Designing a minibinder against a putative bacterial acetyltransferase

The target was a putative acetyltransferase from bacteria, with the sequence: MSNDNEVRIELALNATDEVRLLIGELEAVLAAEYPPEQRHGLALDAIFQPHVRFFVATFHGAAVGCGGVALFPDFAEVKRMYVRDTARGQGVADAILARIEQEVRSAGLSLLRLETGTRQIAAMRLYTRMGFRECAAFGDYALMAPSAIANSVFLEKQVGT

The starting binder had the sequence: MDYSKMTAEELIKLMLKKARQGINSRDVFDYLMDTQDPEELIELIEKMAKETKDPGAREIYREYGEYVLFEAQRRLKEAQ

Modelled complex:
């Protein structure tokens, strides 16, 4: 009650109706902008794997955004970042990323990476503000056909040193 | 559910089943790490990835093997 105006970030343990709605909204946005072979996000059956931590942001008692992180031996990857338009300007994405950075540090990792589409201008601005810088395609992206990553931007940040 | 009555292969399949149902499977993974030799677990997972007829499972099993290695290395560092 006293923190209704505060963004709250909580680990999601289940694909609740709210999680399914948020992921569905994100997928609809990306489907409008990119062909299927250029969409590299985690499906629901990948989000709840043991190496993935998925978070839901609430504001004024409602789920308004999400984001997750997949942990690999040498780096972590941000996945499924999304904030509803109605919650823009409230620091929601910043709070999700701050929680993700905590998870990366707690896991003993120092390198956080992500892929985003060239048309996601607001996302690019957010990540630049949060200290991410462009990098080469990494992991499985480096093995993909050029057409699959033609609209991809790869970013990375050192965390937790 | 009583994980002590299940084989490592059954538990690995359970992780995938739980995730496909939208249920976090970290508890099963932690049980495996607490009860199995990591090298043997990685070999089993690699075998399961090679043998599975479900293409969606193959990549997920490969990621499980990577994460077993990650967690084993992390646990060794914590013990030092």
């Amino acid at each position: 009650m006293s923190n209704d105006n505060e963004v709250r970030i909580e680990l999601a343990l289940n694909a609740t109706d709210e999680v399914r709605l948020l992921i569905g909204e994100l997928e609809a946005v990306l489907a409008a902008e990119y062909p299927p072979e250029q969409r590299h996000g985690l499906a629901l059956d990948a989000i709840f794997q043991p190496h993935v931590r998925f978070f839901v942001a609430t504001f004024h008692g409602a789920a308004v955004g999400c984001g997750g992180v997949a942990l690999f031996p040498d780096f972590a990857e941000v996945k499924r970042m999304y904030v509803r338009d109605t919650a823009r300007g409230q620091g929601v994405a910043d709070a999700i990323l701050a929680r993700i950075e905590q998870e990366v540090r707690s896991a003993g990792l120092s390198l956080l990476r992500l892929e985003t589409g060239t048309r996601q201008i607001a996302a690019m601005r957010l990540y630049t503000r949060m200290g991410f810088r462009e990098c080469a395609a990494f992991g499985d992206y480096a093995l993909m056909a050029p057409s699959a990553i033609a609209n991809s931007v790869f970013l990375e940040k050192q965390v937790g040193t | 559910m009583d994980y002590s009555k299940m084989t490592a292969e059954e538990l690995i399949k359970l992780m995938l089943k739980k995730a496909r149902q939208g249920i976090n499977s970290r508890d099963v993974f932690d049980y495996l790490m607490d009860t199995q030799d990591p090298e043997e677990l990685i070999e089993l997972i690699e075998k399961m990835a090679k043998e599975t007829k479900d293409p969606g499972a193959r990549e997920i099993y490969r990621e499980y093997g990577e994460y077993v290695l990650f967690e084993a290395q992390r646990r060794l560092k914590e013990a030092q």

Every structure and effect described here came from computer prediction, and none was measured.

1. The first design made the change Tyr64→Trp in the binder's fourth helix, where the tyrosine had hydrogen-bonded to target Gln49 and packed against Gln49 and Pro50. The modelled interaction got stronger, and this design became the parent sequence. Tryptophan kept the hydrogen bond and the contact with Pro50. Binder Met15 now also reached Pro50 and binder Glu63 met target Phe72, although binder Tyr67 lost contact with target Leu71. The gain may have come from better nonpolar packing around the proline.

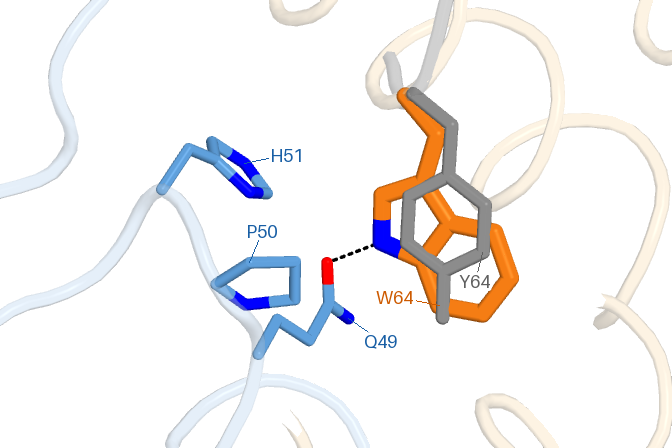
Tyr64→Trp is shown beside target Gln49, Pro50 and His51, with the old side chain in gray, the new one in orange and target residues in blue. Only one of the repeated predictions is pictured each time, with dashes for its possible hydrogen bonds; the discussion ignores those that don't recur across predictions.

2. Next came Gly22→Asp/Tyr67→Leu. Gly22, in the loop after the first helix, had made a backbone hydrogen bond with target Ala15, while Tyr67, in the fourth helix, had packed against target Pro50 and His51 and hydrogen-bonded to Arg53. Predicted binding was greatly reduced, and the model could not place the binder reliably. Aspartate may have suited the loop's geometry poorly, and leucine lacks tyrosine's reach and hydroxyl group, but the two effects could not be separated.

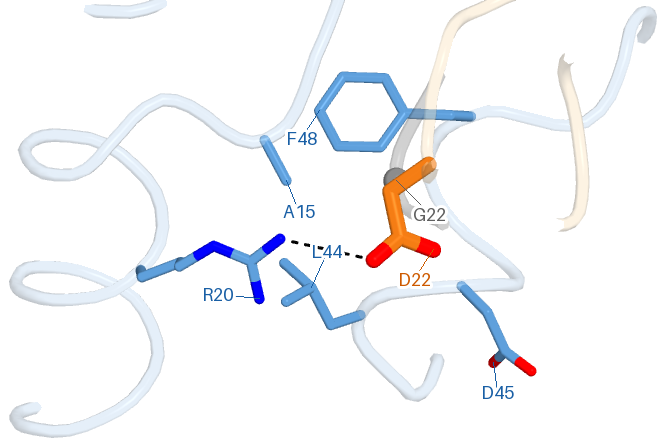
Gly22→Asp is shown with target Ala15, Arg20, Leu44, Asp45 and Phe48.

3. Glu66→Arg reversed the charge of a fourth-helix residue that had rested against target Pro73. The design ranked worse than the parent sequence. Arginine formed a salt bridge with target Asp140, but the Pro73 contact disappeared, as did the packing of binder Glu63 on target Phe72. The new charge pair apparently did not make up for the lost packing.

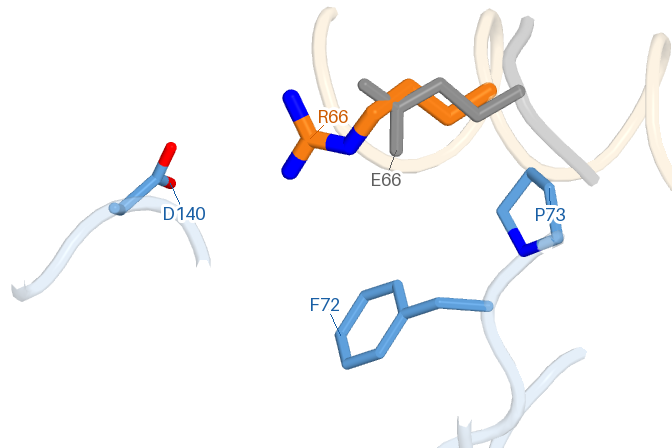
Glu66→Arg is shown with target Phe72, Pro73 and Asp140.

4. Ala19→Gly/Glu66→Arg combined the same charge reversal, at the position beside target Pro73, with a change in the first helix, where Ala19 had grazed target Leu44, Asp45, Phe48 and Gln49. The pair was predicted to stabilize the complex greatly, and both changes entered the parent sequence. Gly19 touched the target only lightly, and Arg66 now lay against target Phe72. Binder Glu63 gained a salt bridge with target Lys79, though it also approached the like-charged Glu77. Binder Trp64 moved its hydrogen bond from target Gln49 to His51, and binder Arg26 left Pro50. Only Gly19 distinguished this design from the previous one, so removing the methyl group was decisive, at least alongside Arg66. It may have let the binder settle differently against the target.

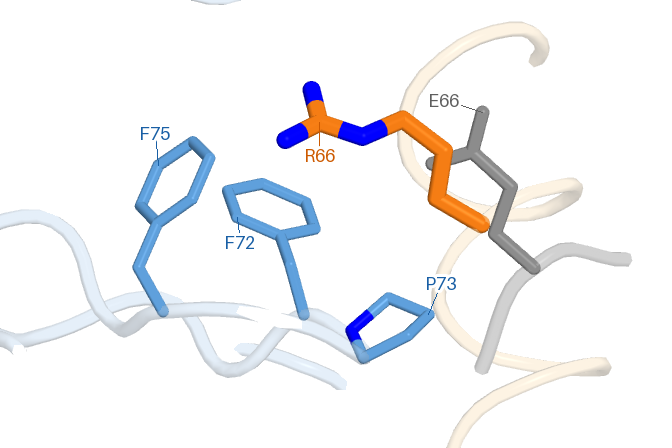
Glu66→Arg is shown with target Phe72, Pro73 and Phe75.

5. In Arg20→Leu/Trp64→Glu, the first change replaced a first-helix residue that had packed against target Asp45 and formed a salt bridge with it. The second replaced the ring lying on target Gln49, Pro50 and His51 and hydrogen-bonding to His51. The modelled interaction became much weaker. Leu20 still touched Asp45 but could not pair with its charge, and Glu64 only brushed Gln49. Binder Met15 also left Pro50, and the salt bridge from binder Glu63 to target Lys79 was lost. Both the missing charge pairs and the reduced cover over Pro50 could have contributed.

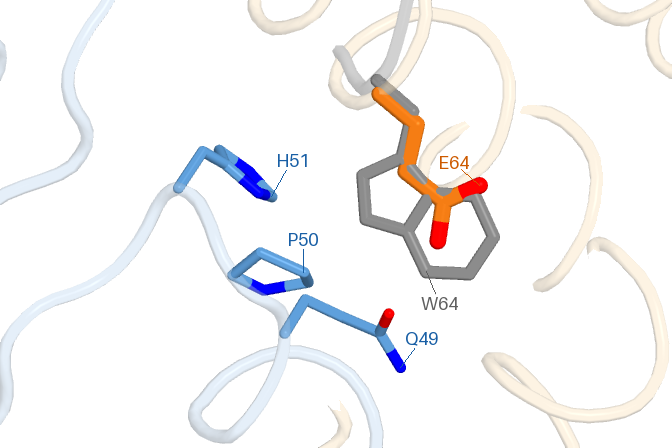
Trp64→Glu is shown with target Gln49, Pro50 and His51.

6. Gln73→Trp put a large ring late in the fourth helix, where the glutamine had made only glancing contact with target Pro73. The change was computed to be unfavorable. Tryptophan found no consistent partner on the target, so its extra surface seemingly added nothing to the interface.

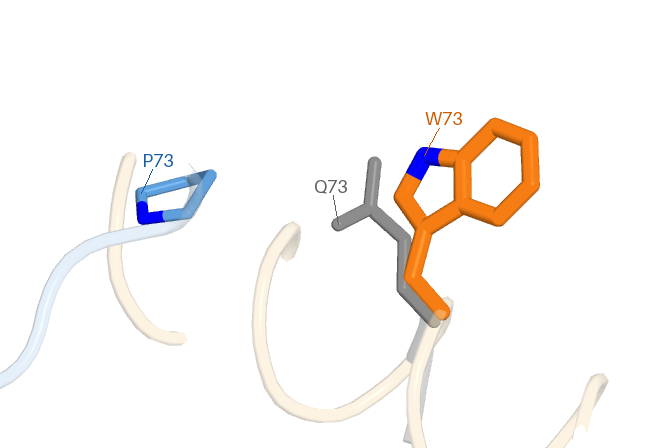
Binder Gln73→Trp is shown with target Pro73.

7. Arg20→Phe altered only the binder's salt-bridge partner for target Asp45. This design ranked far worse than the parent sequence. Phenylalanine still packed against Asp45, but without the charge pair. The contacts also slipped back toward an earlier pattern: binder Arg26 returned to target Pro50, Trp64 bonded to Gln49 instead of His51, and Glu63 lost Lys79. Since leucine had also kept the packing in a much weaker design, the positive charge was probably what mattered at position 20.

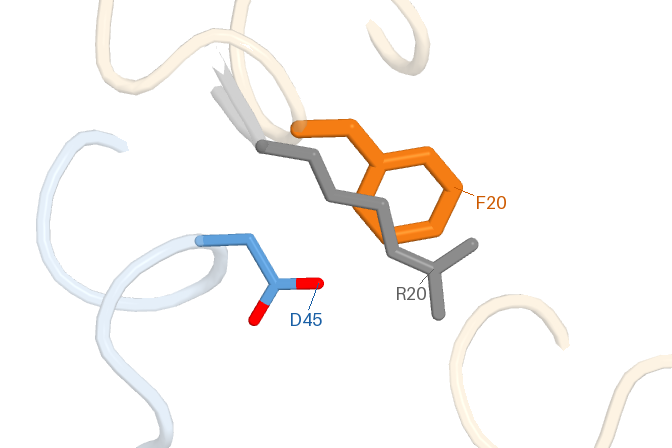
Binder Arg20→Phe is shown with target Asp45.

8. Gln73→Phe placed a smaller aromatic ring at the position that had grazed target Pro73. Predicted binding was reduced. Like tryptophan, phenylalanine made no lasting contact with the target, although binder Ile60 now packed against target Gln49. The contacts did not explain the loss well, but this peripheral position may simply have been better suited to a polar side chain.

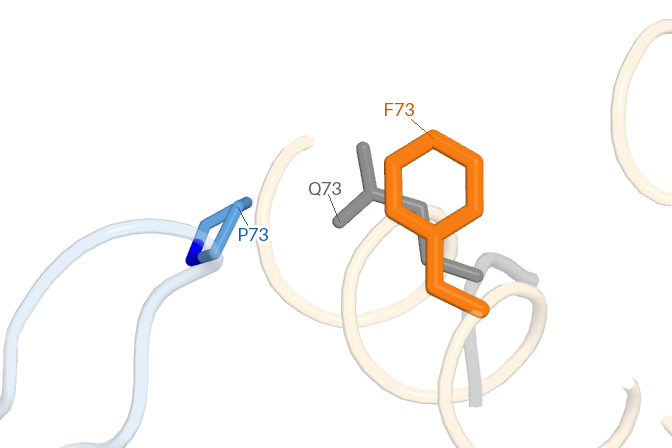
Binder Gln73→Phe is shown with target Pro73.

9. Met15→Ile/Phe70→Glu changed two nonpolar contacts. Met15, in the first helix, had leaned on target Pro50, and Phe70, in the fourth, had sat among target Leu71, Phe72, Pro73 and Leu109. Together the changes were predicted to destabilize the complex severely, and no dependable binding arrangement emerged. A carboxylate would be costly to bury in that hydrophobic patch, and the shorter, branched isoleucine might not reach Pro50, so either could have been responsible.

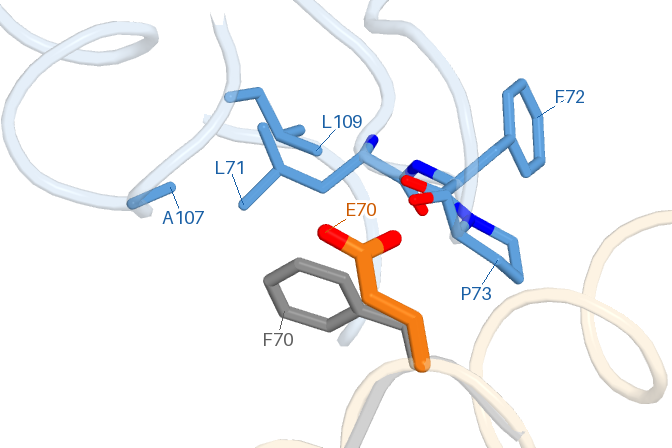
Phe70→Glu is shown laid onto the parent sequence's pose, with target Leu71, Phe72, Pro73, Ala107 and Leu109.

10. Leu16→Phe/Gly22→Pro enlarged a first-helix residue that had just touched target Gln49 and replaced the loop glycine bonded to the backbone of target Ala15. The result was computed to be highly unfavorable, with the binder's position left uncertain. Proline has no backbone NH to donate and tightly restricts the chain, so it may have disrupted the pairing with Ala15. Both designs that replaced Gly22 had fared badly, though each carried a second change.

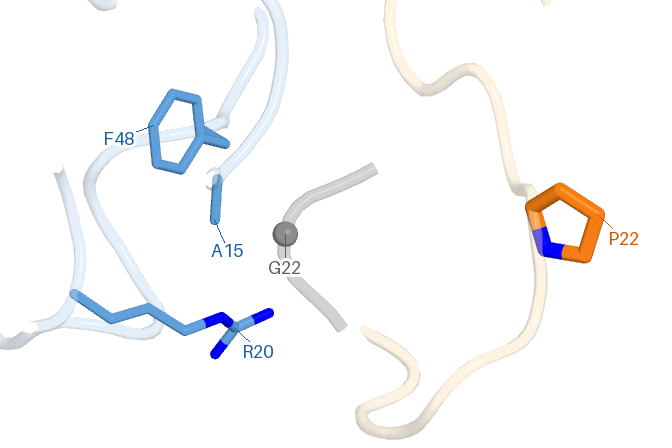
Gly22→Pro is shown laid onto the parent sequence's pose, with target Ala15, Arg20 and Phe48.

11. Glu59→Leu/Arg66→Leu removed two charges from the fourth helix. Glu59 had skimmed target Gly41, and Arg66 had packed against target Phe72. Predicted binding was essentially unchanged, and the parent sequence was kept. Leu59 lightly touched target Leu42 and Asp140, while Leu66 preserved the packing on Phe72. Binder Trp64 lost its hydrogen bond to target His51, and binder Phe70 its contact with Leu71. Unless the two changes offset each other, arginine had probably served at position 66 through its hydrocarbon stem more than its charge.

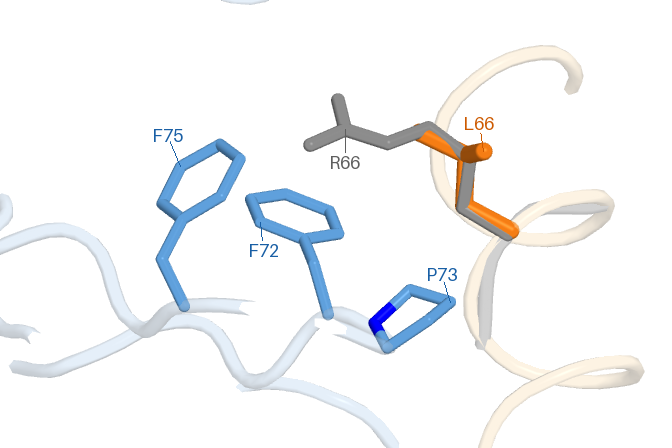
Arg66→Leu is shown with target Phe72, Pro73 and Phe75.

12. Phe70→Ala cut the ring lying among target Leu71, Phe72, Pro73 and Leu109 down to a methyl group. The modelled interaction got far weaker, and the binder no longer had a well-defined position. This single change showed the importance of Phe70. As alanine introduced no charge and suits a helix, the likely cause was the loss of a large hydrophobic anchor.

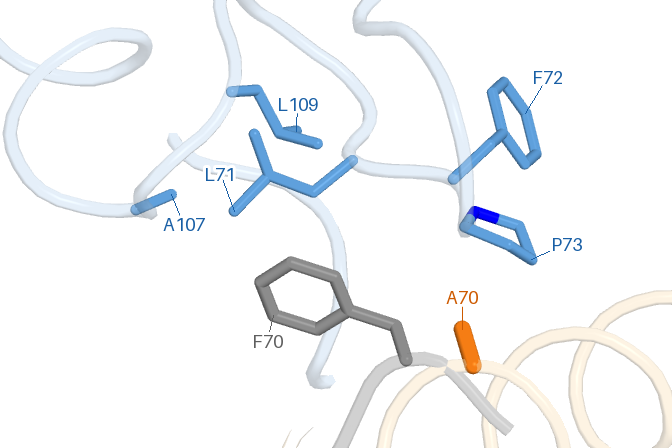
Phe70→Ala is shown with target Leu71, Phe72, Pro73, Ala107 and Leu109.

13. Leu16→His/Arg66→Asn introduced neutral polar residues where leucine had grazed target Gln49 and arginine had lain against Phe72. The design ranked much worse. His16 had no stable contact with the target, and Asn66 touched Pro73 instead of Phe72. Binder Arg20 lost its salt bridge with target Asp45. The binder's loop region also rearranged, with Gln21 losing a hydrogen bond to target Arg20 and Asn24 trading a bond to target Asn14 for one to Leu13. These distant effects suggested that the whole binder had shifted, but which change caused this remained unclear.

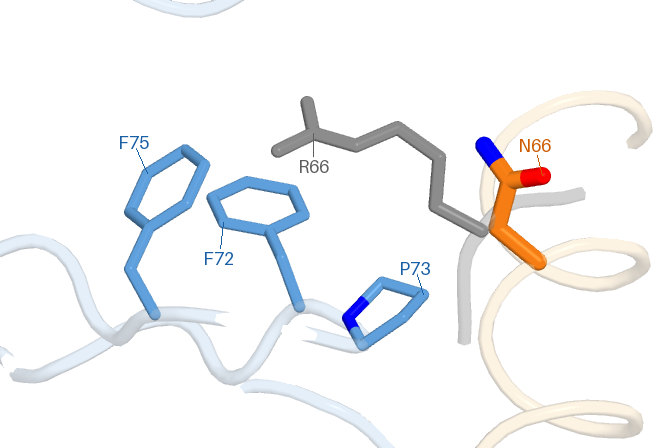
Arg66→Asn is shown with target Phe72, Pro73 and Phe75.

14. Arg26→Asn/Trp64→Leu replaced a second-helix arginine that had sat near the like-charged target Arg53, along with the ring that had covered target Gln49, Pro50 and His51 and hydrogen-bonded to His51. Predicted binding was improved, and this design became the parent sequence. Asn26 lightly touched Pro50, and Leu64 packed against it. Binder Met15 gained a backbone hydrogen bond to target Gln49, and binder Asn24 gained bonds to target Leu13 and Asn14. Binder Glu63 moved away from both target Glu77 and Lys79, and binder Phe70 from Leu71. Relief of charge repulsion and a closer fit near Pro50 were both plausible reasons. In either case, position 64 needed neither a ring nor a hydrogen bond in this design.

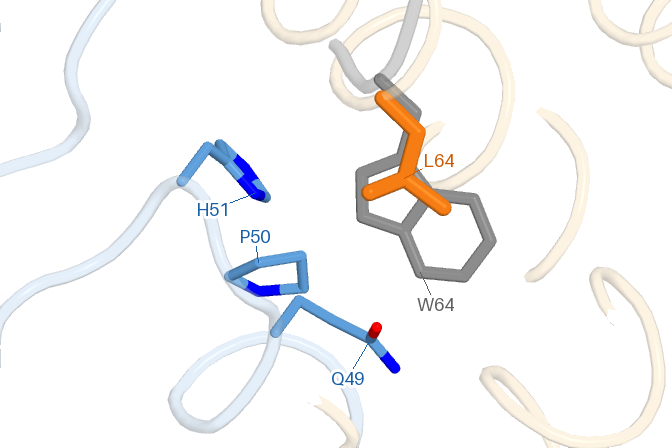
Trp64→Leu is shown with target Gln49, Pro50 and His51.

15. Ser25→Leu changed a loop residue that had hydrogen-bonded to target Gln49. It was predicted to destabilize the complex strongly. Leucine made no persistent contact, binder Met15 lost both target Gln49 and Pro50, and binder Asn24 lost its bond to the backbone of target Leu13. The small, polar serine had probably helped hold the loop and its neighbors against the target.

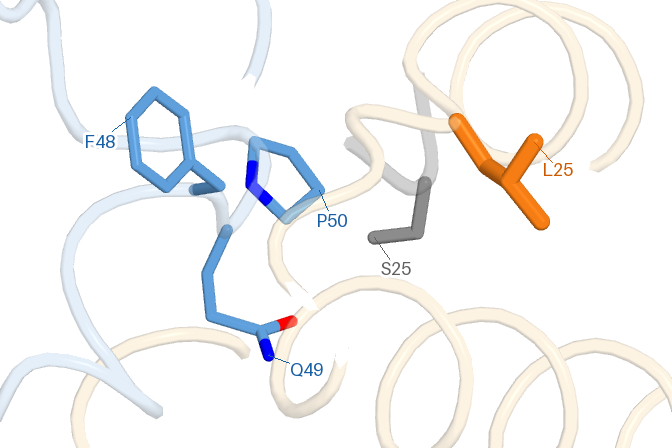
Ser25→Leu is shown with target Phe48, Gln49 and Pro50.

The best design overall was the fourteenth, which carried Ala19→Gly/Arg26→Asn/Tyr64→Leu/Glu66→Arg relative to the start. It ranked far better than the starting binder, and its interface was predicted with confidence.

Its sequence was: MDYSKMTAEELIKLMLKKGRQGINSNDVFDYLMDTQDPEELIELIEKMAKETKDPGAREIYRELGRYVLFEAQRRLKEAQ

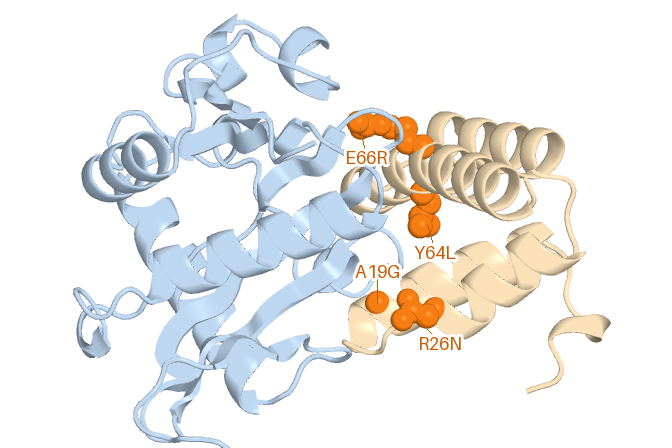
The whole final complex is shown with the target in pale blue, the binder in pale orange and the side chains that differ from the start as orange spheres.

The predictions favored a binder that covered two nonpolar sites on this target. The patch formed by target Phe72, Pro73, Ala107 and Leu109 called for a large hydrophobic side chain such as binder Phe70, with arginine or leucine at position 66 packing on Phe72. Target Pro50 was best surrounded by nonpolar groups, supplied by binder Met15, Phe29, Leu64 and Tyr67, the last also hydrogen-bonding to target Arg53.

On the polar side, the predictions favored a positive charge at binder position 20 opposite target Asp45 and a small hydrogen-bonding residue at 25 for target Gln49. Binder Gly22 and Asn24 held the loop against target residues 13 to 15. Glycine was preferred to alanine at binder position 19, at least with Arg66 present.

The changes to avoid were shrinking Phe70, making positions 20 or 25 hydrophobic, and placing aromatic rings at 73. Evidence from paired changes also argued, less firmly, against replacing Gly22, putting glutamate at 64 or 70, and leaving a positive charge at 26 near target Arg53.